The target is a bacterial DUF924 domain-containing protein.

Target sequence: MNNKSITPDDILEYWFSEKSKQYWFASTLEIDNEIREKYEDIWDRAASGELNDWQDSAEGSLALIIIFDQFPLNMFRGYAKAFKTESMGIEVALNAINNGFDEELSNEVEQLFLFMPLMHSENLDHQNLQVYLFEKYNFNLDFSVHHRNIVKKFGRFPHRNEILGRMSTMEELDYLLSDGSFRG

Starting minibinder sequence: MDKEPTKKEALELIQNYIGERPKSVLESGDPEKMAEWLSKDASFNLYAFLLSLGLKKFDNIKDWLEEAMK

Folding the sequences together gives this model.
Amino acid sequence: MNNKSITPDDILEYWFSEKSKQYWFASTLEIDNEIREKYEDIWDRAASGELNDWQDSAEGSLALIIIFDQFPLNMFRGYAKAFKTESMGIEVALNAINNGFDEELSNEVEQLFLFMPLMHSENLDHQNLQVYLFEKYNFNLDFSVHHRNIVKKFGRFPHRNEILGRMSTMEELDYLLSDGSFRG
Amino acid sequence: MDKEPTKKEALELIQNYIGERPKSVLESGDPEKMAEWLSKDASFNLYAFLLSLGLKKFDNIKDWLEEAMK
């Protein structure tokens, strides 16, 4: 392993590379293992608060969001641990938006990932904020509203119930059995 | 892949993601049904991938799919 300290630029170069982009929505065991080998240590450091000063810039905030919100989905696929730092990602996103860092990013895909923790949130206020941001940046508003309506209807994302050990209501089960239910 | 995928390569990635779900959409080869599915049920990360290809609002995604399928 390289003894060099990992920087925000290292995280962003990895995550936004053309190679990584093609695995964002359909990863493999090999890619999941690569991410775990490279970044589990920095995820632990971030979760302990060691990297909180990365929030002083737009790029540092985005890198922290990738670490908190995205890497665990690869590293801990199929386990509740994948969601352990979601709330930390949400806090970084809220702070970044409050400081106007979304406006400093010139790349729309980077802006979307900055907002991604809000889109993952089961808190309706965070969902309302992500809908506002989709409108502000002229993203697909119908997509944004569609996903907020799930949280508005159920108070949570029903597809997470099994992995989180939550008992589904009958209404949630009917939804999950329907064609086209959102599965995350 | 170190380069941005061609439309045909991007379509293959999307079709592999769809897989057995929804099977009728995949087997039909119908761009309109694929566009409808993507608009409602795409994961947030699939939306990010589509955005990276310039498919920001899905208003042109049906035409994009038709061209990719040629």
């Amino acid at each position: 392993m390289n003894n060099k300290s990992i920087t925000p630029d290292d995280i962003l170069e990895y995550w936004f590379s053309e190679k990584s982009k093609q695995y964002w929505f359909a990863s493999t065991l090999e890619i999941d293992n690569e991410i775990r080998e490279k970044y589990e240590d920095i995820w632990d450091r971030a979760a302990s608060g060691e990297l909180n000063d990365w929030q002083d810039s737009a790029e540092g905030s985005l890198a922290l969001i990738i670490i908190f919100d995205q890497f665990p989905l690869n590293m801990f696929r199929g386990y509740a641990k994948a969601f352990k730092t979601e709330s930390m990602g949400i806090e970084v996103a809220l702070n970044a938006i409050n400081n106007g860092f979304d406006e400093e990013l010139s790349n729309e895909v980077e802006q979307l990932f900055l907002f991604m923790p809000l889109m993952h949130s089961e808190n309706l206020d965070h969902q309302n904020l992500q809908v506002y941001l989709f409108e502000k940046y002229n993203f697909n508003l119908d997509f944004s509203v569609h996903h907020r309506n799930i949280v508005k209807k159920f108070g949570r994302f029903p597809h997470r119930n099994e992995i989180l050990g939550r008992m589904s209501t009958m209404e949630e089960l009917d939804y999950l059995l329907s064609d086209g239910s959102f599965r995350g | 892949m170190d380069k941005e995928p061609t439309k045909k390569e991007a379509l293959e990635l999307i079709q592999n993601y769809i897989g057995e779900r929804p099977k009728s959409v995949l087997e039909s080869g119908d761009p309109e049904k694929m566009a409808e599915w993507l608009s409602k049920d795409a994961s947030f990360n699939l939306y990010a991938f589509l955005l990276s290809l310039g498919l920001k609002k899905f208003d042109n995604i049906k035409d994009w799919l038709e061209e990719a399928m040629k």

Every structure here, and every gain, loss or lack of change in binding, is computed rather than measured.

The first trial puts leucine in place of Ala48, which sits in the binder's fourth helix against the target's Trp24 and Phe113. The variant is predicted to be a far worse binder than the starting design, which remains the running best. Leucine also reaches the target's Val109, Leu112 and Met116, but contacts elsewhere are lost, suggesting that its bulk disturbs the seating of the helix.

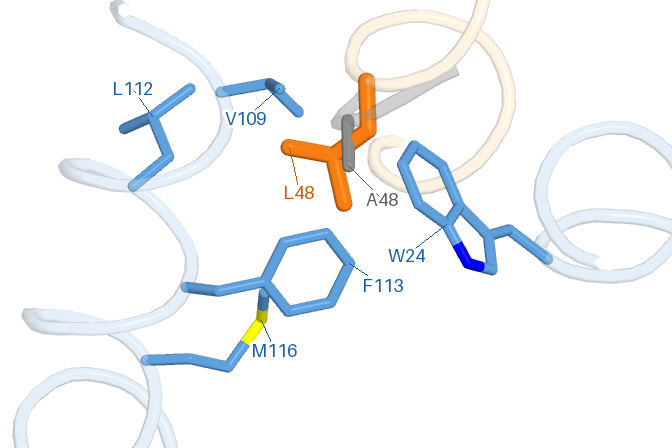
Leucine (orange) in place of Ala48 (gray), with target residues Trp24, Val109, Leu112, Phe113 and Met116 in blue. Here and below, any dashes link polar atoms that lie close in one sampled model; the text counts only contacts that most of the models share.

Next comes glutamine in place of Phe49, whose ring lies on the target's Lys21 and Phe25. Once this mutation is introduced, the modelled interaction weakens sharply. Glutamine hydrogen-bonds to the target backbone at Lys21, Gln22 and Phe25, but these bonds probably cannot repay the cost of shedding water and losing aromatic packing.

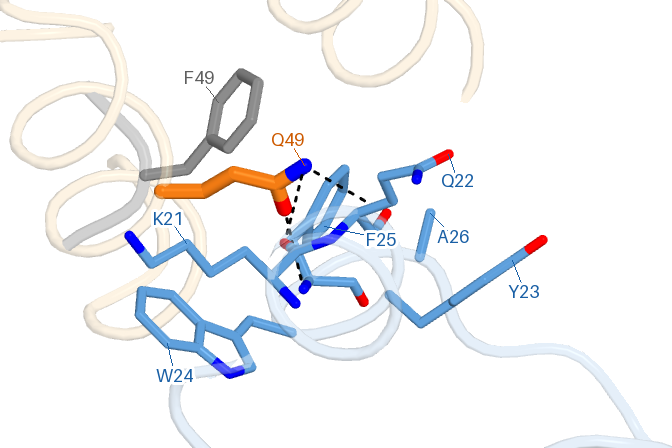
Glutamine in place of Phe49, with target residues Lys21 through Ala26.

In the third helix, glutamate is tried in place of Lys40, which rests on the target's His146 and hydrogen-bonds to it through the backbone. Predicted binding strength seems lower than for the running best. Glutamate leaves His146 and only grazes the target's Arg183, so the lost contact may be responsible.

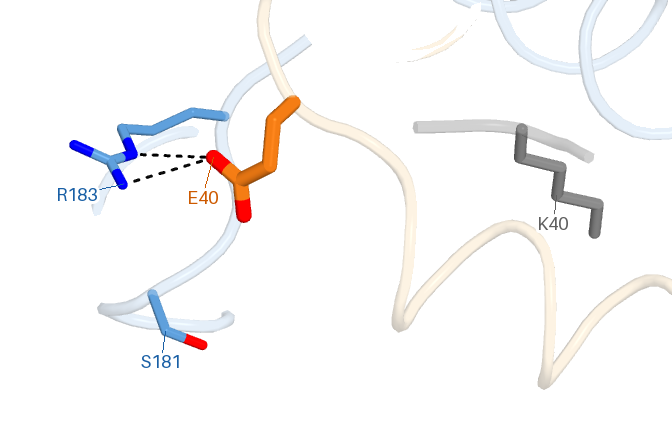
Glutamate in place of Lys40, with the old binder overlaid on the new pose, near target Ser181 and Arg183.

Histidine in place of Ala48 changes the methyl group facing the target's Trp24 and Phe113. This variant is computed to be a far worse binder than the running best. No reliable bound arrangement emerges, though a polar ring plausibly suits this snug, nonpolar site poorly.

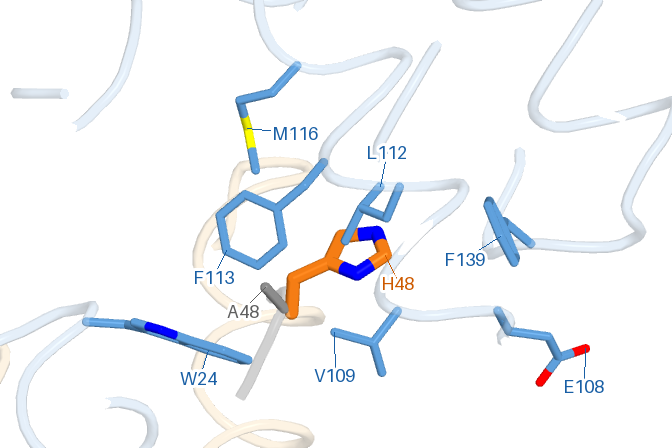
Histidine in place of Ala48, overlaid on the earlier pose, with target residues including Trp24, Leu112 and Phe113.

Another trial puts tyrosine in place of Asn45, a fourth-helix residue that touches the target's Trp24 and Phe25 and hydrogen-bonds to Gln70 and the Trp24 backbone. With this mutation, the predicted interaction weakens greatly. Tyrosine keeps a bond to Gln70 and reaches the target's Phe113 and Met116, but the backbone bond disappears and the binder shifts, probably to accommodate the ring.

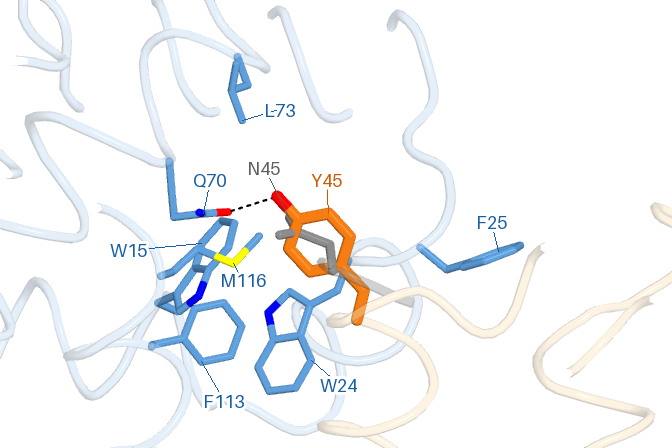
Tyrosine in place of Asn45, with target residues including Trp24, Phe25, Gln70 and Phe113.

In the fifth helix, glutamate goes in place of Phe58, which leans on the target's Asn140. Computed binding strength appears lower than for the running best. Glutamate finds no lasting partner, which suggests that the ring supplies useful packing.

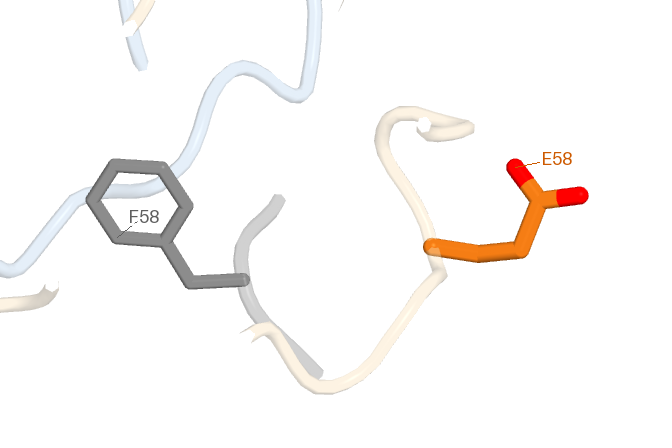
Glutamate in place of Phe58, with the old binder overlaid on the new pose and no target residue near enough to show.

Isoleucine in place of Asp41 alters a third-helix residue lying against the target's Gly180. The variant is expected to be a far worse binder than the running best. It cannot be placed on the target with confidence, so no contacts are available to explain the loss.

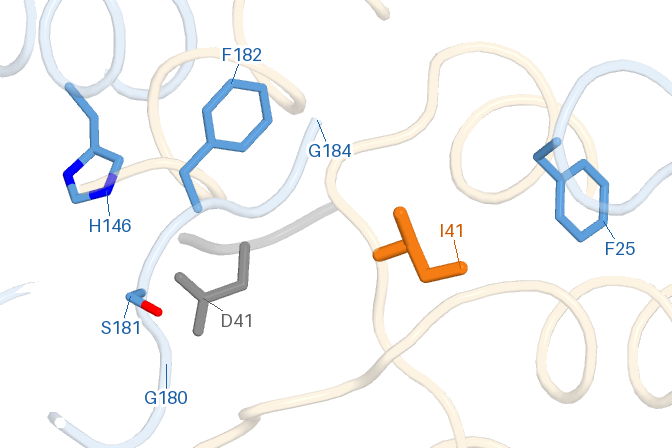
Isoleucine in place of Asp41, overlaid on the earlier pose, with target residues including His146, Gly180 and Phe182.

In the binder's N-terminal loop, lysine is tried in place of Glu4, which only brushes the target's Glu18. Once it is introduced, the modelled interaction strengthens, and this variant becomes the running best. Lysine settles against Glu18, as does the binder's Asp2, while its Pro5 meets the target's Gln22. Exchanging a like charge for an opposite one probably helps the loop lie against the target.

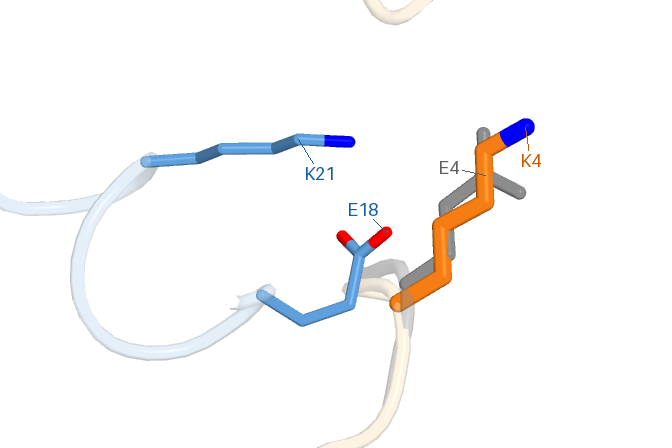
Lysine in place of Glu4, with target Glu18 and Lys21.

With Lys4 carried forward, proline goes in place of Phe44, whose ring sits among the target's Met116, Met119, His120, Phe143, His147 and Phe182. Predicted binding strength seems level with the running best, and the mutation is not kept. Proline retains only the two methionines and Phe182. Its suitability for the beginning of a helix, here the fourth, may offset the lost packing.

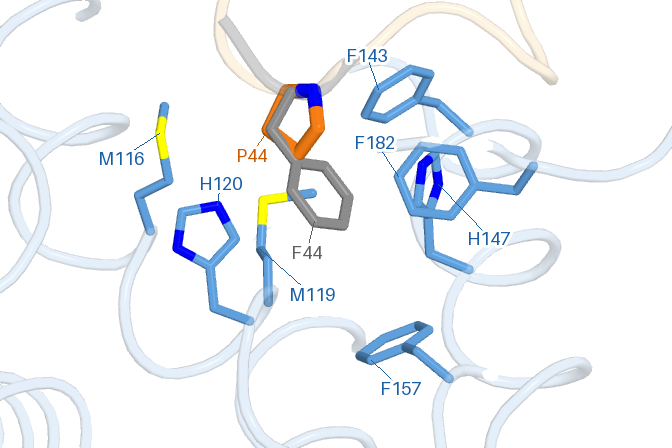
Proline in place of Phe44, with target residues including Met116, Met119, Phe143 and Phe182.

Leucine in place of Ser39 changes a third-helix residue that hydrogen-bonds to the target's Asn140 and, backbone to backbone, to Phe143. The variant is predicted to be about as good a binder as the running best, so serine stays. Leucine packs against Asn140, and the binder's Lys40 regains a backbone bond to the target's His146, perhaps balancing the bonds lost.

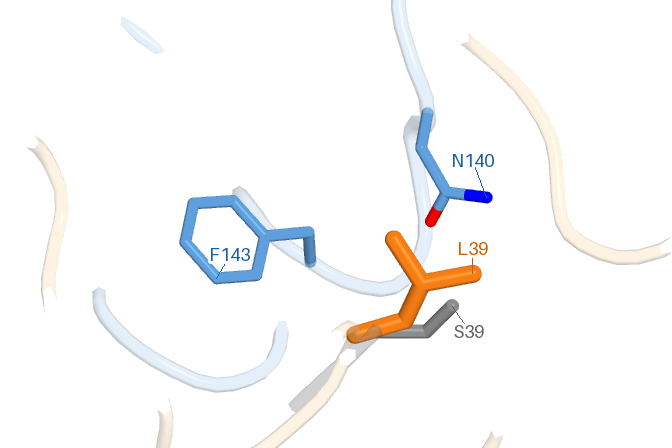
Leucine in place of Ser39, with target Asn140 and Phe143.

The next trial puts glutamate in place of Lys57, a loop residue that hydrogen-bonds to the target's Asn138 and touches Phe139. With the charge reversed, the computed interaction weakens. Glutamate holds no steady contact, probably because it lacks lysine's reach and its side chain cannot donate a hydrogen bond.

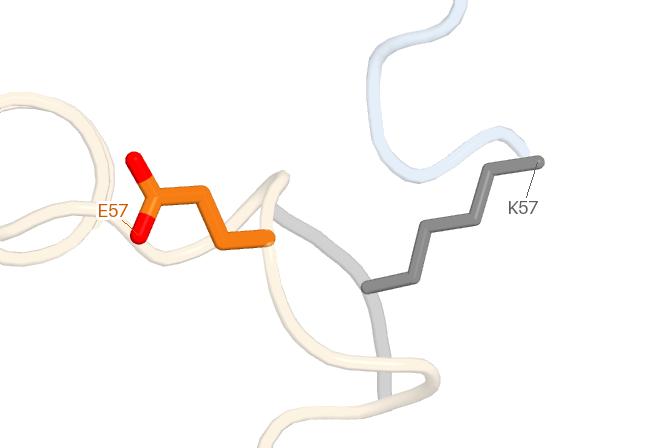
Glutamate in place of Lys57, with the old binder overlaid on the new pose and no target residue near enough to show.

Glutamine in place of Phe49 is now tried alongside Lys4, in a design where the ring touches the target's Lys21, Gln22 and Phe25. Modelled binding strength seems lower than for the running best. The same hydrogen bonds to the target backbone form, while the binder's Asp2 and Lys4 leave the target's Glu18. Polar bonds again appear a poor exchange for the ring.

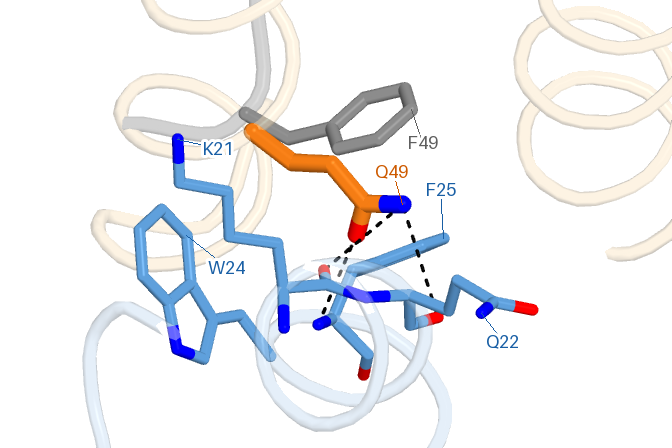
Glutamine in place of Phe49, with target Lys21, Gln22, Trp24 and Phe25.

Tyrosine in place of Asn45 also returns, replacing the amide that links the target's Gln70 and Trp24 backbone. The variant is expected to be a worse binder than the running best. Tyrosine packs more widely and hydrogen-bonds to the target's His120, but loses both original bonds. The compact amide seems the better match for these polar groups.

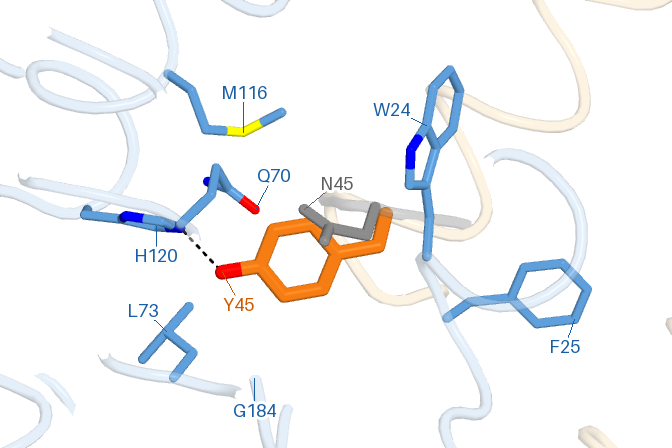
Tyrosine in place of Asn45, with target residues including Trp24, Gln70, Leu73 and His120.

Valine is then tried in place of Ala48, beside the target's Trp24 and Phe113. Once it is introduced, the predicted interaction weakens severely. Valine keeps both partners and adds the target's Leu112, while contacts elsewhere slip. As with leucine and histidine, the likely trouble is too little room.

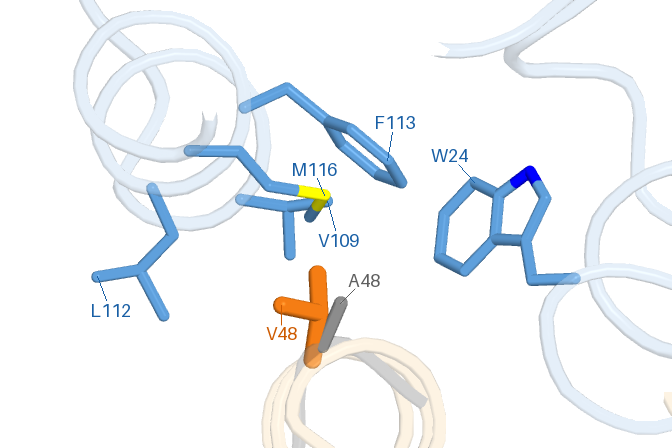
Valine in place of Ala48, with target residues including Trp24, Leu112 and Phe113.

Arginine in place of Leu46 changes a fourth-helix residue resting on the target's Phe25. Computed binding strength seems lower than for the running best. Arginine still touches Phe25, so the contacts explain little, though holding a charge against this nonpolar patch may be costly.

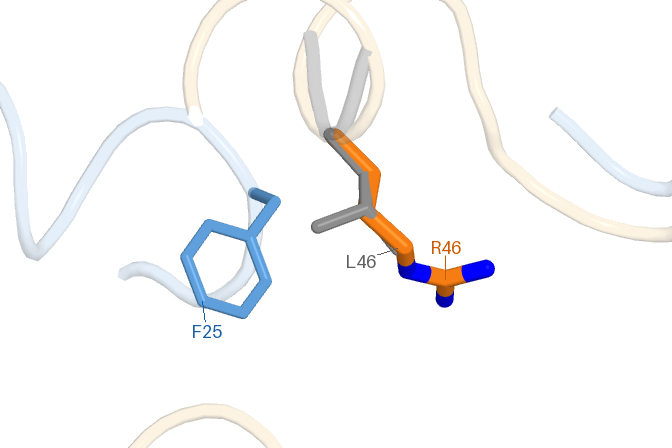
Arginine in place of Leu46, with target Phe25.

In the loop after the binder's first helix, asparagine goes in place of Pro22, which scarcely reaches the target's Asp179. The variant is predicted to be a better binder than the running best and takes its place. Asparagine lies against the target's Gly180, and the binder's Asp41 gains a hydrogen bond to the backbone of the target's Phe182. A more pliable loop may fit this stretch more closely.

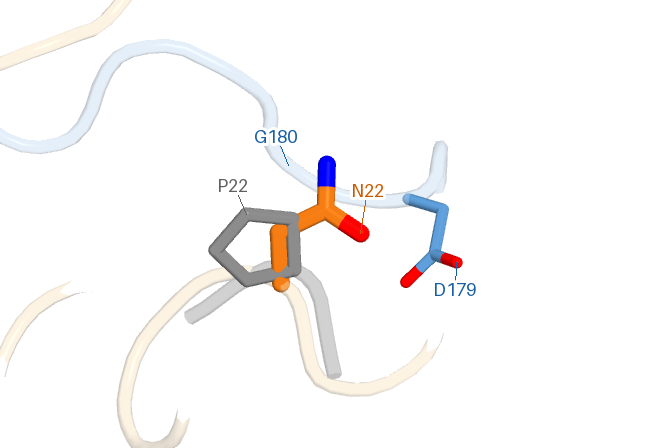
Asparagine in place of Pro22, with target Asp179 and Gly180.

With Lys4 and Asn22 retained, glutamate is tried in place of Ser39, which hydrogen-bonds to the target's Asn140. The modelled interaction persists essentially unaltered, and the mutation is set aside. Glutamate preserves that bond and touches the target's Asp142, where added packing and like-charge repulsion may roughly cancel.

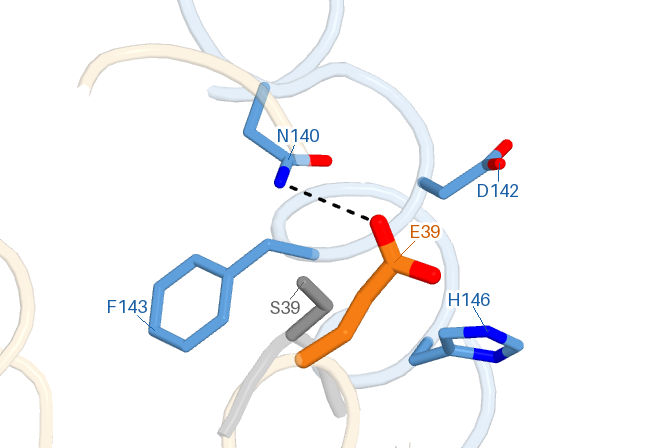
Glutamate in place of Ser39, with target Asn140, Asp142, Phe143 and His146.

Valine in place of Leu46 shortens a side chain lying on the target's Phe25. Predicted binding strength seems level with the running best, which keeps its leucine. Valine also meets Phe25, suggesting that nonpolar character matters more here than exact size.

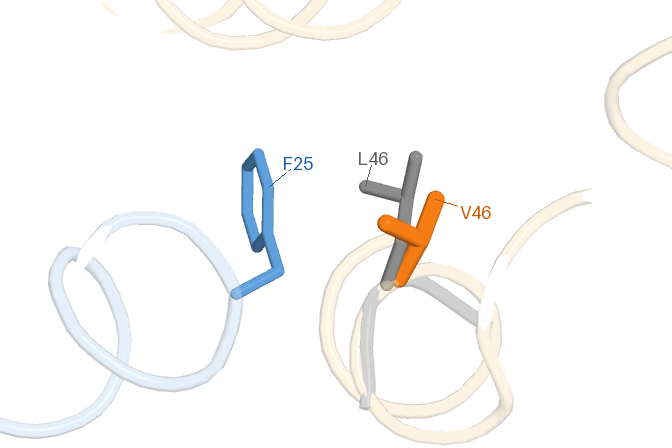
Valine in place of Leu46, with target Phe25.

The best design of the series carries lysine in place of Glu4 and asparagine in place of Pro22. It is predicted to bind far better than the starting design, with a confidently modelled interface.

Final sequence: MDKKPTKKEALELIQNYIGERNKSVLESGDPEKMAEWLSKDASFNLYAFLLSLGLKKFDNIKDWLEEAMK

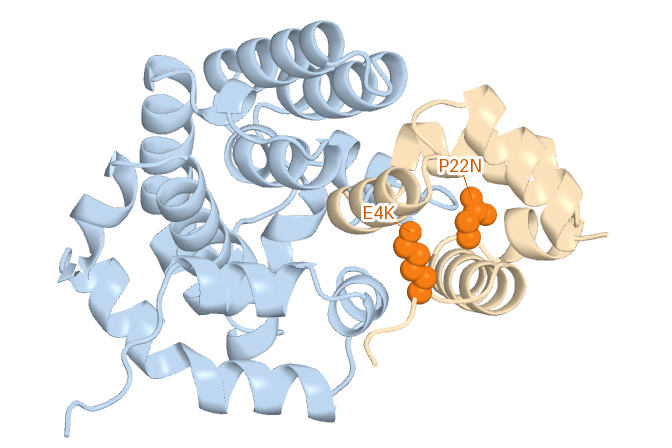
The final complex, with the target pale blue, the binder pale orange and the binder's Lys4 and Asn22 side chains as orange spheres.

The predictions favor an interface centered on the binder's fourth helix. Position 48 needs a very small side chain against the target's Trp24 and Phe113, and position 45 a compact amide that bonds to the target's Gln70 and Trp24 backbone. The target's Phe25 is best met by an aromatic ring at 49 and a nonpolar residue at 46. Position 44 accepts phenylalanine or proline. The binder's Tyr47, Leu51 and Lys56 also contact the target extensively, but their importance is untested.

Around this core, the predictions favor lysine at 4 near the target's Glu18, asparagine at 22 and aspartate at 41 beside its Gly180, and lysine at 57 and phenylalanine at 58 along its loop from Asn138 to Asn140. Position 39 is tolerant. They disfavor added bulk at 45 or 48, glutamine at 49, arginine at 46, isoleucine at 41 and glutamate at 40, 57 or 58. On this target, a side chain that touches more residues is not necessarily one predicted to bind better.